The target was the ribosomal subunit interface protein from Burkholderiales.

Target sequence: MIVDIHGQEFTVTAALAEHVRRRLRFVLTRHSDRIQRVAVRVGDENGPRGGVDKYCRVQVHLRDARVAMVEDVGVDMYAAIDRAAERVGRVVVKHLDRAHPVRGAMRHFVRPARNRHEPVIPGHHQGDFT

Starting minibinder: MSKEKKIERTREMVRIMLKEARENGVKNITADDIKIDSDDNPKELKNAPFIIDPKGVTKEELIEIIKEVIEELKKQ

Predicted complex (target, then binder):
């Protein structure tokens, strides 16, 4: 199970990254055969203003192209991570344990890394937090 | 966190989700394709290709956000 961790104007230390991976493995490992990758973004909504709004966004990509996304916010980044991990685990269970047809097999994702392929989104994502 | 901030964070979640879906070749995404994980709509979650769990917004607010983002992305 691949876990990608990204900081939005927030330093992701090795200790924080290990914490994220450990929490997500605890809640998602029994579903790892169904999960293609997990994307995590952590950040600080107010940054220089005292950092009272830490957020953790977790996005789980299932192998059948379904996506579950959660976000949690708090004063403490580790607590926000813990809550987001627990919530995404519950959402994924609901995705997988419902009777559902297999539907997302239109295309394998052809996702370039973070390079160059953002041609249609000029200016929509402006650094709101600076 | 103020309600306006919660709405803006939810809008960003929806925008990310829909942009990635479009980049991965998923077409014809409508508001019905995105469901809220909440205690009061468990039957709406089945067969949903996208489930979102925003914090601090109502179901009605999320529906409006999804519609706005869909329209925003059509203009691109």
């Amino acid at each position: 199970m691949i876990v990608d961790i990204h900081g939005q104007e927030f330093t992701v230390t090795a200790a924080l990254a290990e914490h994220v991976r450990r929490r997500l493995r605890f809640v998602l490992t029994r579903h790892s055969d169904r999960i293609q990758r997990v994307a995590v973004r952590v950040g600080d909504e107010n940054g220089p203003r005292g950092g009272v709004d830490k957020y953790c966004r977790v996005q789980v990509h299932l192998r059948d192209a379904r996506v579950a996304m959660v976000e949690d916010v708090g004063v403490d980044m580790y607590a926000a991570i813990d809550r987001a991990a627990e919530r995404v685990g519950r959402v994924v269970v609901k995705h997988l344990d419902r009777a559902h047809p297999v539907r997302g097999a239109m295309r394998h994702f052809v996702r370039p890394a973070r390079n160059r392929h953002e041609p249609v989104i000029p200016g929509h994502h402006q650094g709101d937090f600076t | 966190m103020s309600k306006e901030k919660k709405i803006e964070r939810t809008r960003e979640m929806v925008r990310i989700m829909l942009k990635e879906a479009r980049e991965n070749g998923v077409k014809n995404i409508t508001a019905d394709d995105i469901k809220i994980d909440s205690d009061d709509n468990p039957k709406e979650l089945k067969n949903a290709p996208f489930i979102i769990d925003p914090k601090g917004v109502t179901k009605e607010e999320l529906i409006e956000i999804i519609k706005e983002v869909i329209e925003e992305l059509k203009k691109q």

All structures and shifts in binding described here were predicted by computation, and none was measured.

## Mutant 1: N24V

Binder Asn24, in helix 1, only grazed target Phe109 and Val110. With N24V, predicted affinity was lower than for the starting design, which remained the incumbent. Valine found no lasting contact, and its β-branched side chain may have suited this peripheral helical site poorly.

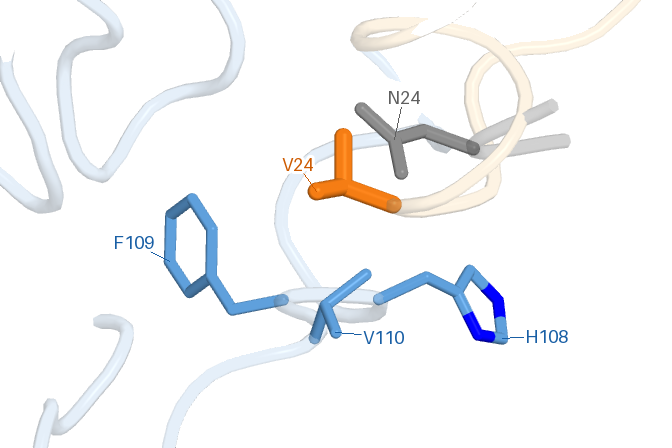
N24V, with the old side chain in gray, the new one in orange, and target His108, Phe109 and Val110 in blue. These views use one predicted model apiece and draw its polar contacts as dashes; the description keeps to bonds found in a majority of the models.

## Mutant 2: K46R

In binder helix 2, Lys46 rested against target Arg98. K46R ranked higher and became the incumbent. Arginine lay against target Asp97, and binder Ala48 gained a backbone hydrogen bond to target His95. The broad guanidinium group may have suited the acidic neighbor, although no salt bridge appeared.

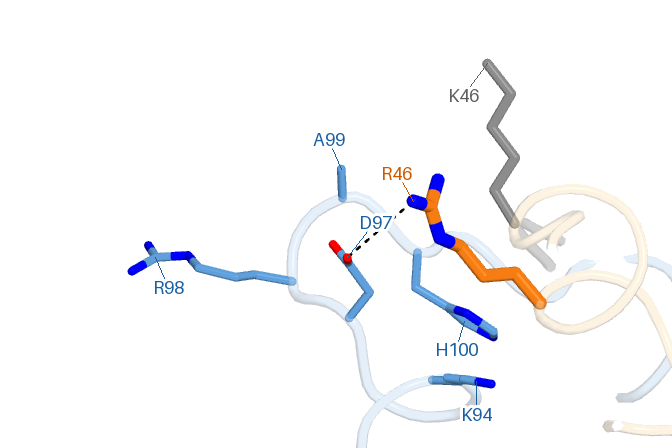
K46R beside target Lys94, Asp97 and Arg98.

## Mutant 3: R9N

Arg9, in binder helix 1, formed a salt bridge with target Glu45 and touched target Tyr55 and Glu71. Computed binding went down sharply with R9N. The mutant could not be placed reliably, probably because a short, neutral side chain offered this acidic patch neither reach nor charge.

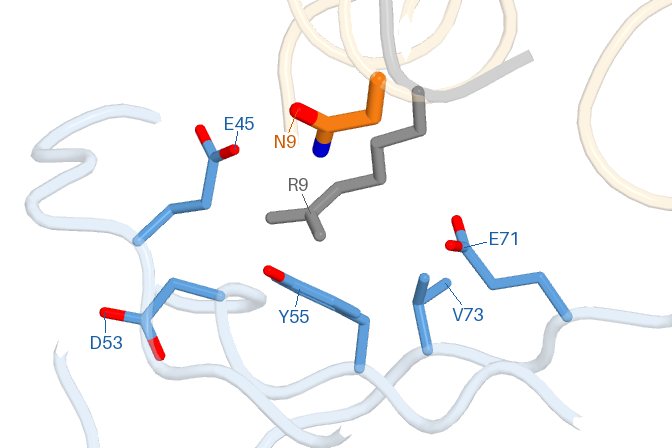
R9N laid onto the incumbent's pose, with target Glu45, Tyr55 and Glu71.

## Mutant 4: D53P

Asp53, in the binder's strand, paired its backbone with target Met69 and Glu71, touched target Val70 and formed a salt bridge with target Arg87. The predicted effect of D53P was strongly negative, and no dependable binding arrangement emerged. Proline lacks both an amide hydrogen and a carboxylate, so it probably disrupted strand pairing and charge pairing together.

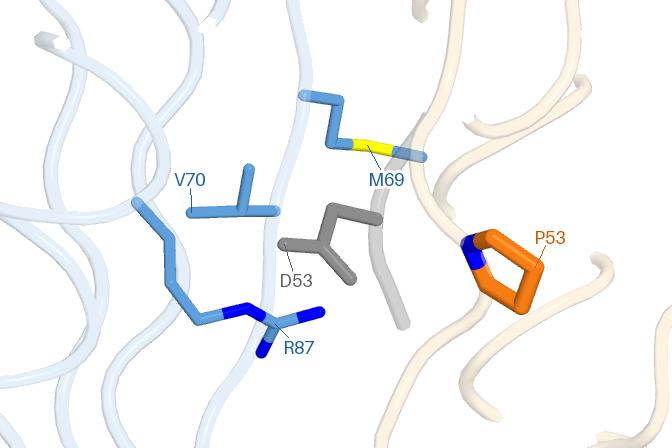
D53P with target Met69, Val70 and Arg87.

## Mutant 5: N24I

In the incumbent, binder Asn24 had no persistent partner on the target. N24I ranked lower. Isoleucine found none either, although binder Glu20 gained a hydrogen bond to target His61. The contacts did not explain the decline, but, as with valine, an exposed β-branched hydrophobe may have been unfavorable.

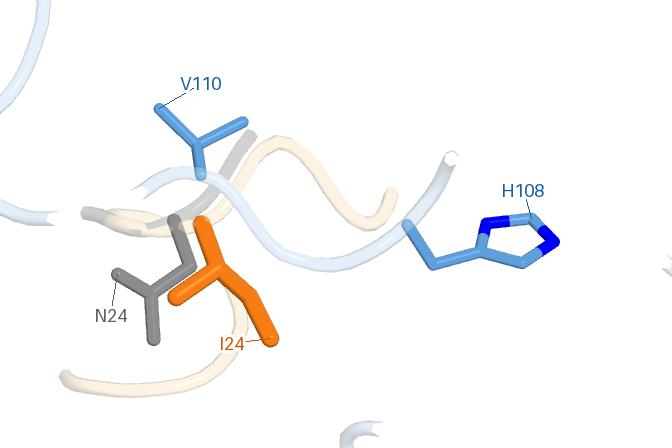
N24I near target His108 and Val110, with the old binder laid onto the new pose.

## Mutant 6: A48M

The binder's loop residue Ala48 made a backbone hydrogen bond to target His95. Predicted affinity was lower after A48M. Methionine merely brushed target Arg66, and the binder shifted. Despite new contacts elsewhere, binder Phe50 left target Val67, and binder Asp53 lost its backbone pairing with target Glu71. The larger side chain may not have fitted the original arrangement.

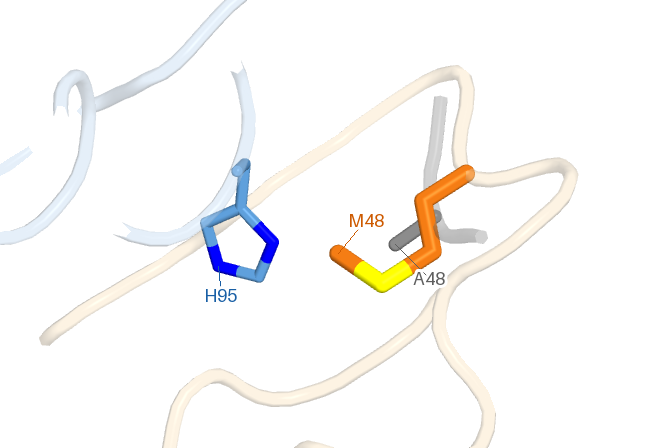
A48M next to target His95.

## Mutant 7: M1F

Met1, at the binder's N-terminus, leaned on target Val73. M1F had a negative predicted effect. The ring kept that contact and reached target Val52 and Asp53. Elsewhere, binder Lys55 met target Arg87, but binder Ala48 lost its hydrogen bond to target His95, which possibly outweighed the added packing.

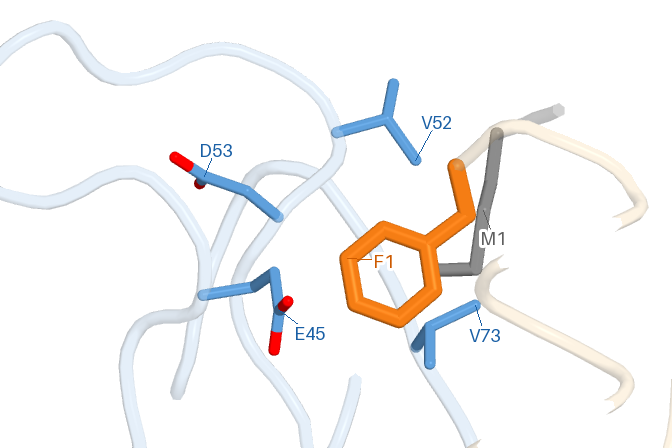
M1F among target Glu45, Val52, Asp53 and Val73.

## Mutant 8: K55S

Lys55, in the loop after the binder's strand, formed a salt bridge with target Asp72 but lay near the positive target Arg83. Computed binding went up with K55S, and the change was carried forward. Serine touched target Val73, while binder Met1, Lys5 and Asp39 gained contacts with target Glu45, Asn46 and Lys94, respectively. Relief of charge repulsion, together with these gains, may have more than repaid the lost bridge.

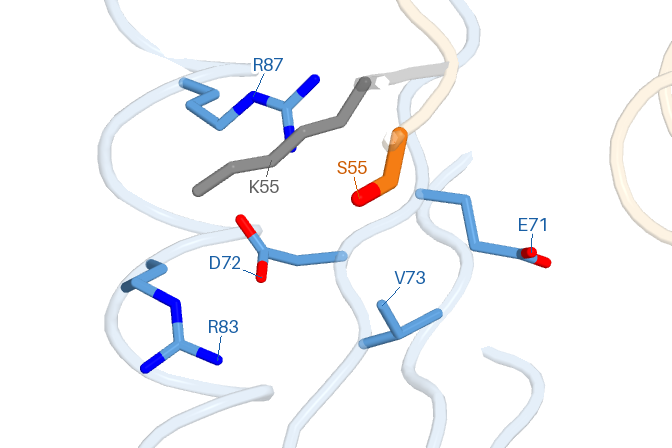
K55S with target Asp72, Val73 and Arg83.

## Mutant 9: D53E

Binder Asp53 held the target's strand through its backbone and target Arg87 through both a salt bridge and a backbone hydrogen bond. D53E ranked far lower than the incumbent, and its position on the target was uncertain. Because glutamate keeps the charge and adds only a methylene, the site appeared to need aspartate's exact geometry.

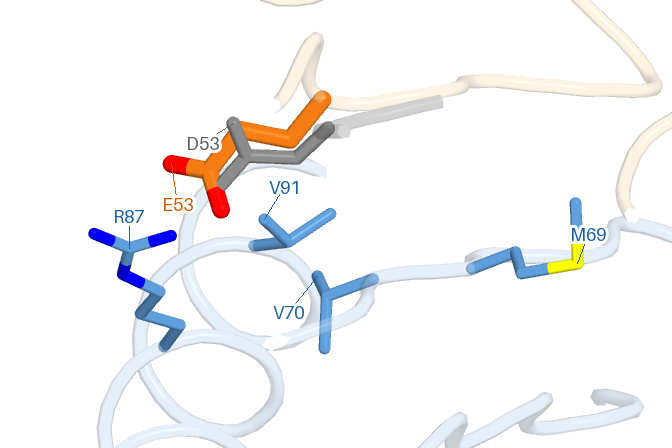
D53E with target Met69, Val70, Arg87 and Val91.

## Mutant 10: L45D

Leu45, in binder helix 2, lay against target Lys94. With L45D, predicted affinity was much lower. Aspartate made no stable contact despite the lysine's opposite charge, and binder Ser55 parted from target Val73. Leucine had probably been using the lysine's hydrocarbon stem, a poor partner for a short carboxylate.

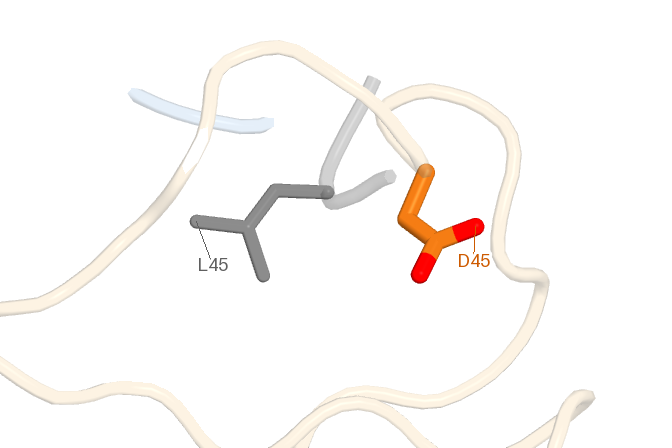
L45D with the old binder laid onto the new pose and no target residue near enough to draw.

## Mutant 11: L45T

L45T replaced the same binder leucine, which touched target Lys94, with threonine. Computed binding went down. Threonine only skimmed target His95, binder Asp37 settled against target Lys94, and binder Ser55 again lost target Val73. The milder penalty than with aspartate was consistent with a preference for nonpolar bulk.

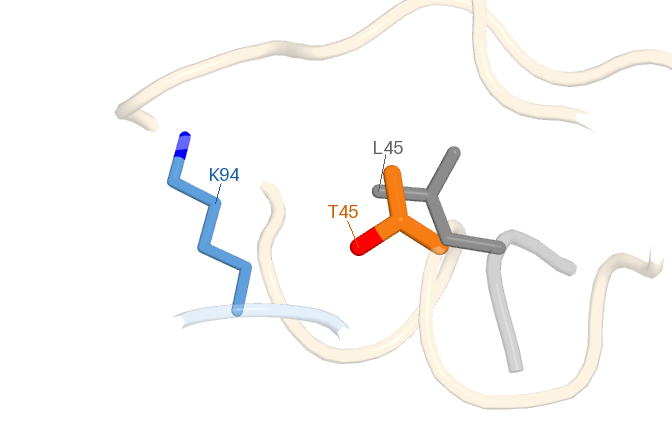
L45T beside target Lys94.

## Mutant 12: E20Q

Glu20, in binder helix 1, was hydrogen-bonded to target Gln59. The predicted effect of E20Q was negative. Glutamine preserved the bond, and binder Ser38 gained a backbone hydrogen bond to target Lys94, so the contacts left the result unexplained. The negative charge may have been useful near target Arg37.

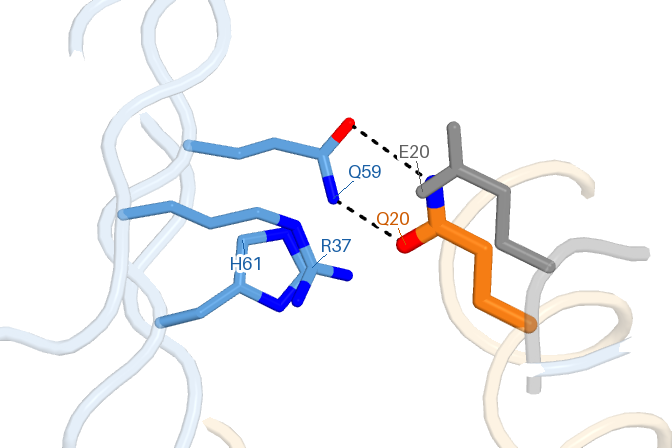
E20Q with target Arg37, Gln59 and His61.

## Mutant 13: S55V

Binder Ser55 sat against target Val73. The S55V mutant ranked lower. Valine touched both Asp72 and Val73 of the target, so wider contact was not sufficient. A branched, nonpolar group may have been less suitable than serine in a loop beside a carboxylate.

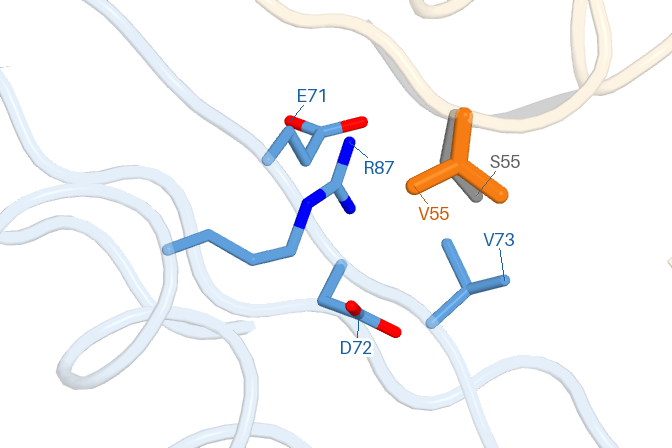
S55V with target Glu71, Asp72, Val73 and Arg87.

## Mutant 14: P54E

Pro54, just beyond the binder's strand, made a backbone hydrogen bond to target Arg87. P54E sent computed binding steeply down. Glutamate made only glancing contact with target Glu71 and Arg87. Binder helix 1 also rearranged its contacts, gaining some but losing others with target Met69, Val70 and Glu71. Proline's rigidity had probably kept the backbone oriented toward the arginine.

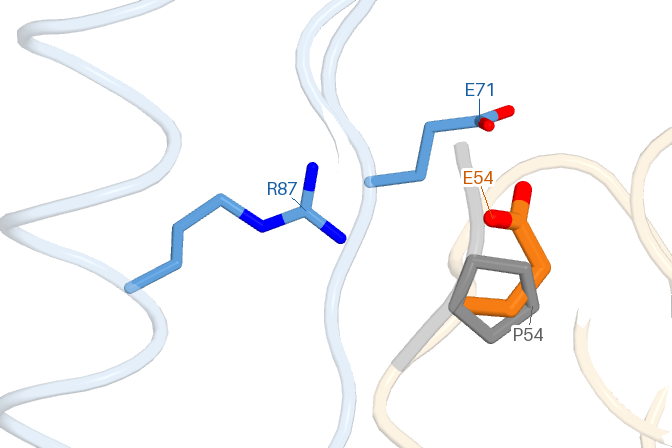
P54E near target Glu71 and Arg87.

## Mutant 15: D37P

Asp37, in a binder loop, touched target Val91 and formed a salt bridge with target Lys94. Predicted affinity was higher with D37P, which became the incumbent. Proline kept the valine contact without the bridge. An uncharged residue may have better suited that hydrophobic neighbor, particularly as binder Asp39 already paired with the lysine.

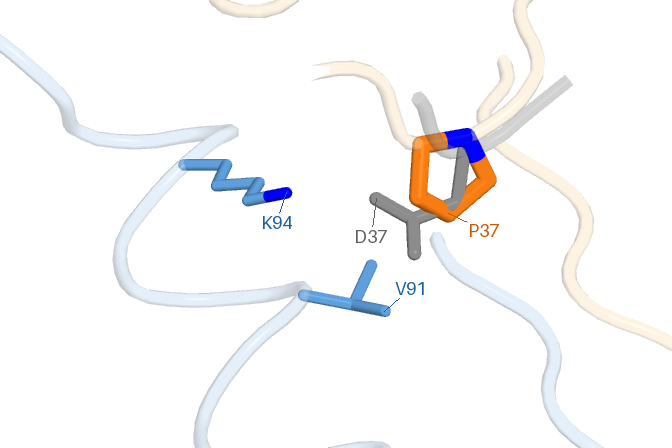
D37P beside target Val91 and Lys94.

## Mutant 16: P54V

Binder Pro54 still hydrogen-bonded to target Arg87 through its backbone. P54V had a large negative predicted effect. Valine lay against target Glu71, binder positions 53 and 54 both lost their backbone bonds to target Arg87, and helix 1 contacts shifted again. Similar losses with charged and nonpolar replacements suggested that proline's backbone constraint was what mattered.

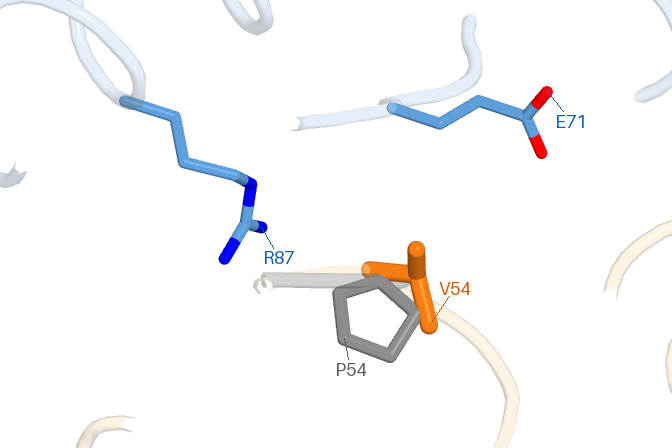
P54V near target Glu71 and Arg87.

## Mutant 17: P37A

Binder Pro37 rested on target Val91. P37A ranked about level with the incumbent, and proline was retained. Alanine traded that contact for a backbone hydrogen bond to target Lys94, while binder Met1 lost one to target Asp53. The earlier gain here therefore seemed to come from removing aspartate rather than from adding the ring.

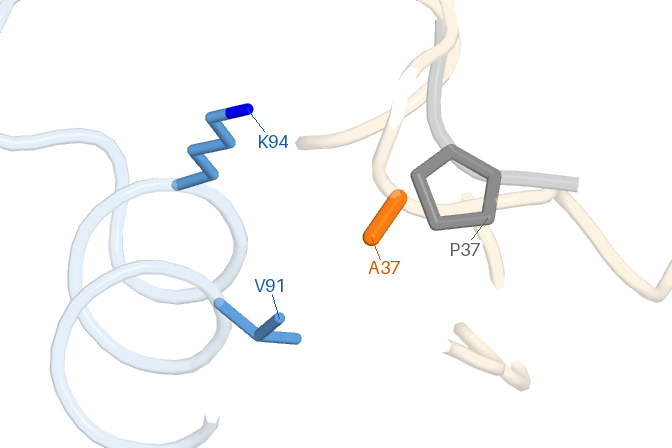
P37A beside target Val91 and Lys94.

## Mutant 18: R9W

Binder Arg9 formed salt bridges with target Glu45 and Glu71 and touched target Tyr55, close to the like-charged target Arg57. Predicted affinity was far lower with R9W. Tryptophan contacted target Glu45 and Tyr55 but made neither bridge, and binder Asp53 and Pro54 lost their backbone bonds to target Arg87. Taken with R9N, this suggested that bulk could not substitute for positive charge.

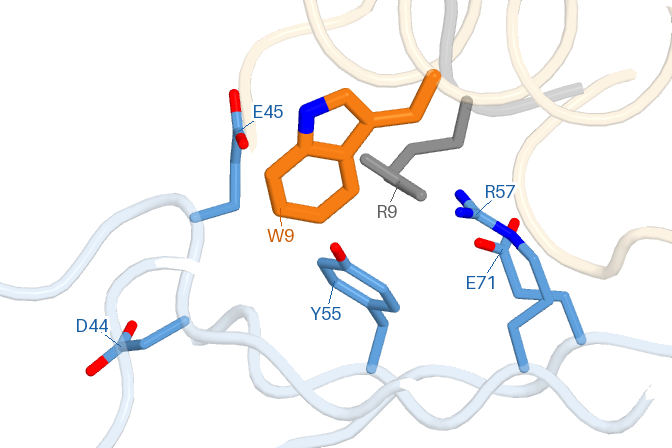
R9W among target Glu45, Tyr55, Arg57 and Glu71.

## Overall best design

The best design combined K46R, K55S and D37P, and its predicted affinity was far higher than that of the start.

Final sequence: MSKEKKIERTREMVRIMLKEARENGVKNITADDIKIPSDDNPKELRNAPFIIDPSGVTKEELIEIIKEVIEELKKQ

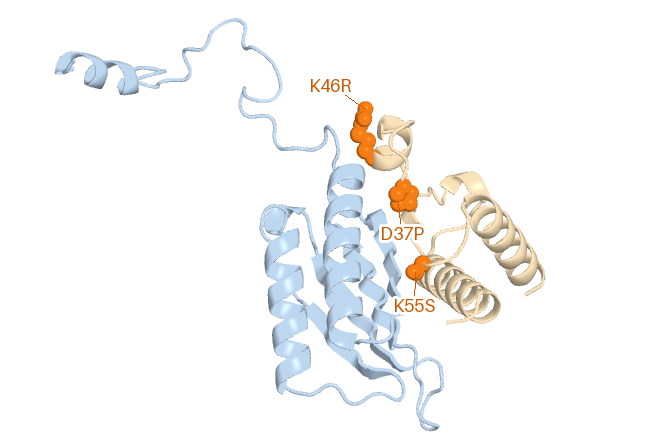
The whole final complex, with the target in pale blue, the binder in pale orange and the changed side chains as orange spheres.

## What the predictions favored

The modelled interface rested on backbone pairing of binder Pro49, Ile51 and Asp53 with the target strand bearing Val67, Met69 and Glu71. Binder Met13, Ile16 and Met17 covered target Met69, although they were never varied.

The predictions most strongly favored a long cation at binder position 9 for target Glu45 and Glu71, aspartate and proline at binder positions 53 and 54 for target Arg87, and a leucine-like hydrophobe at binder position 45 for target Lys94. Elsewhere on the binder, they preferred arginine at 46, glutamate at 20, a small polar residue at 55 and a small uncharged one at 37.

They disfavored bulk at binder position 48, phenylalanine at 1 and β-branched hydrophobes at 24. Above all, they argued against removing the charge at binder position 9, placing aspartate at 45, or altering the Asp53–Pro54 pair, even by a single methylene.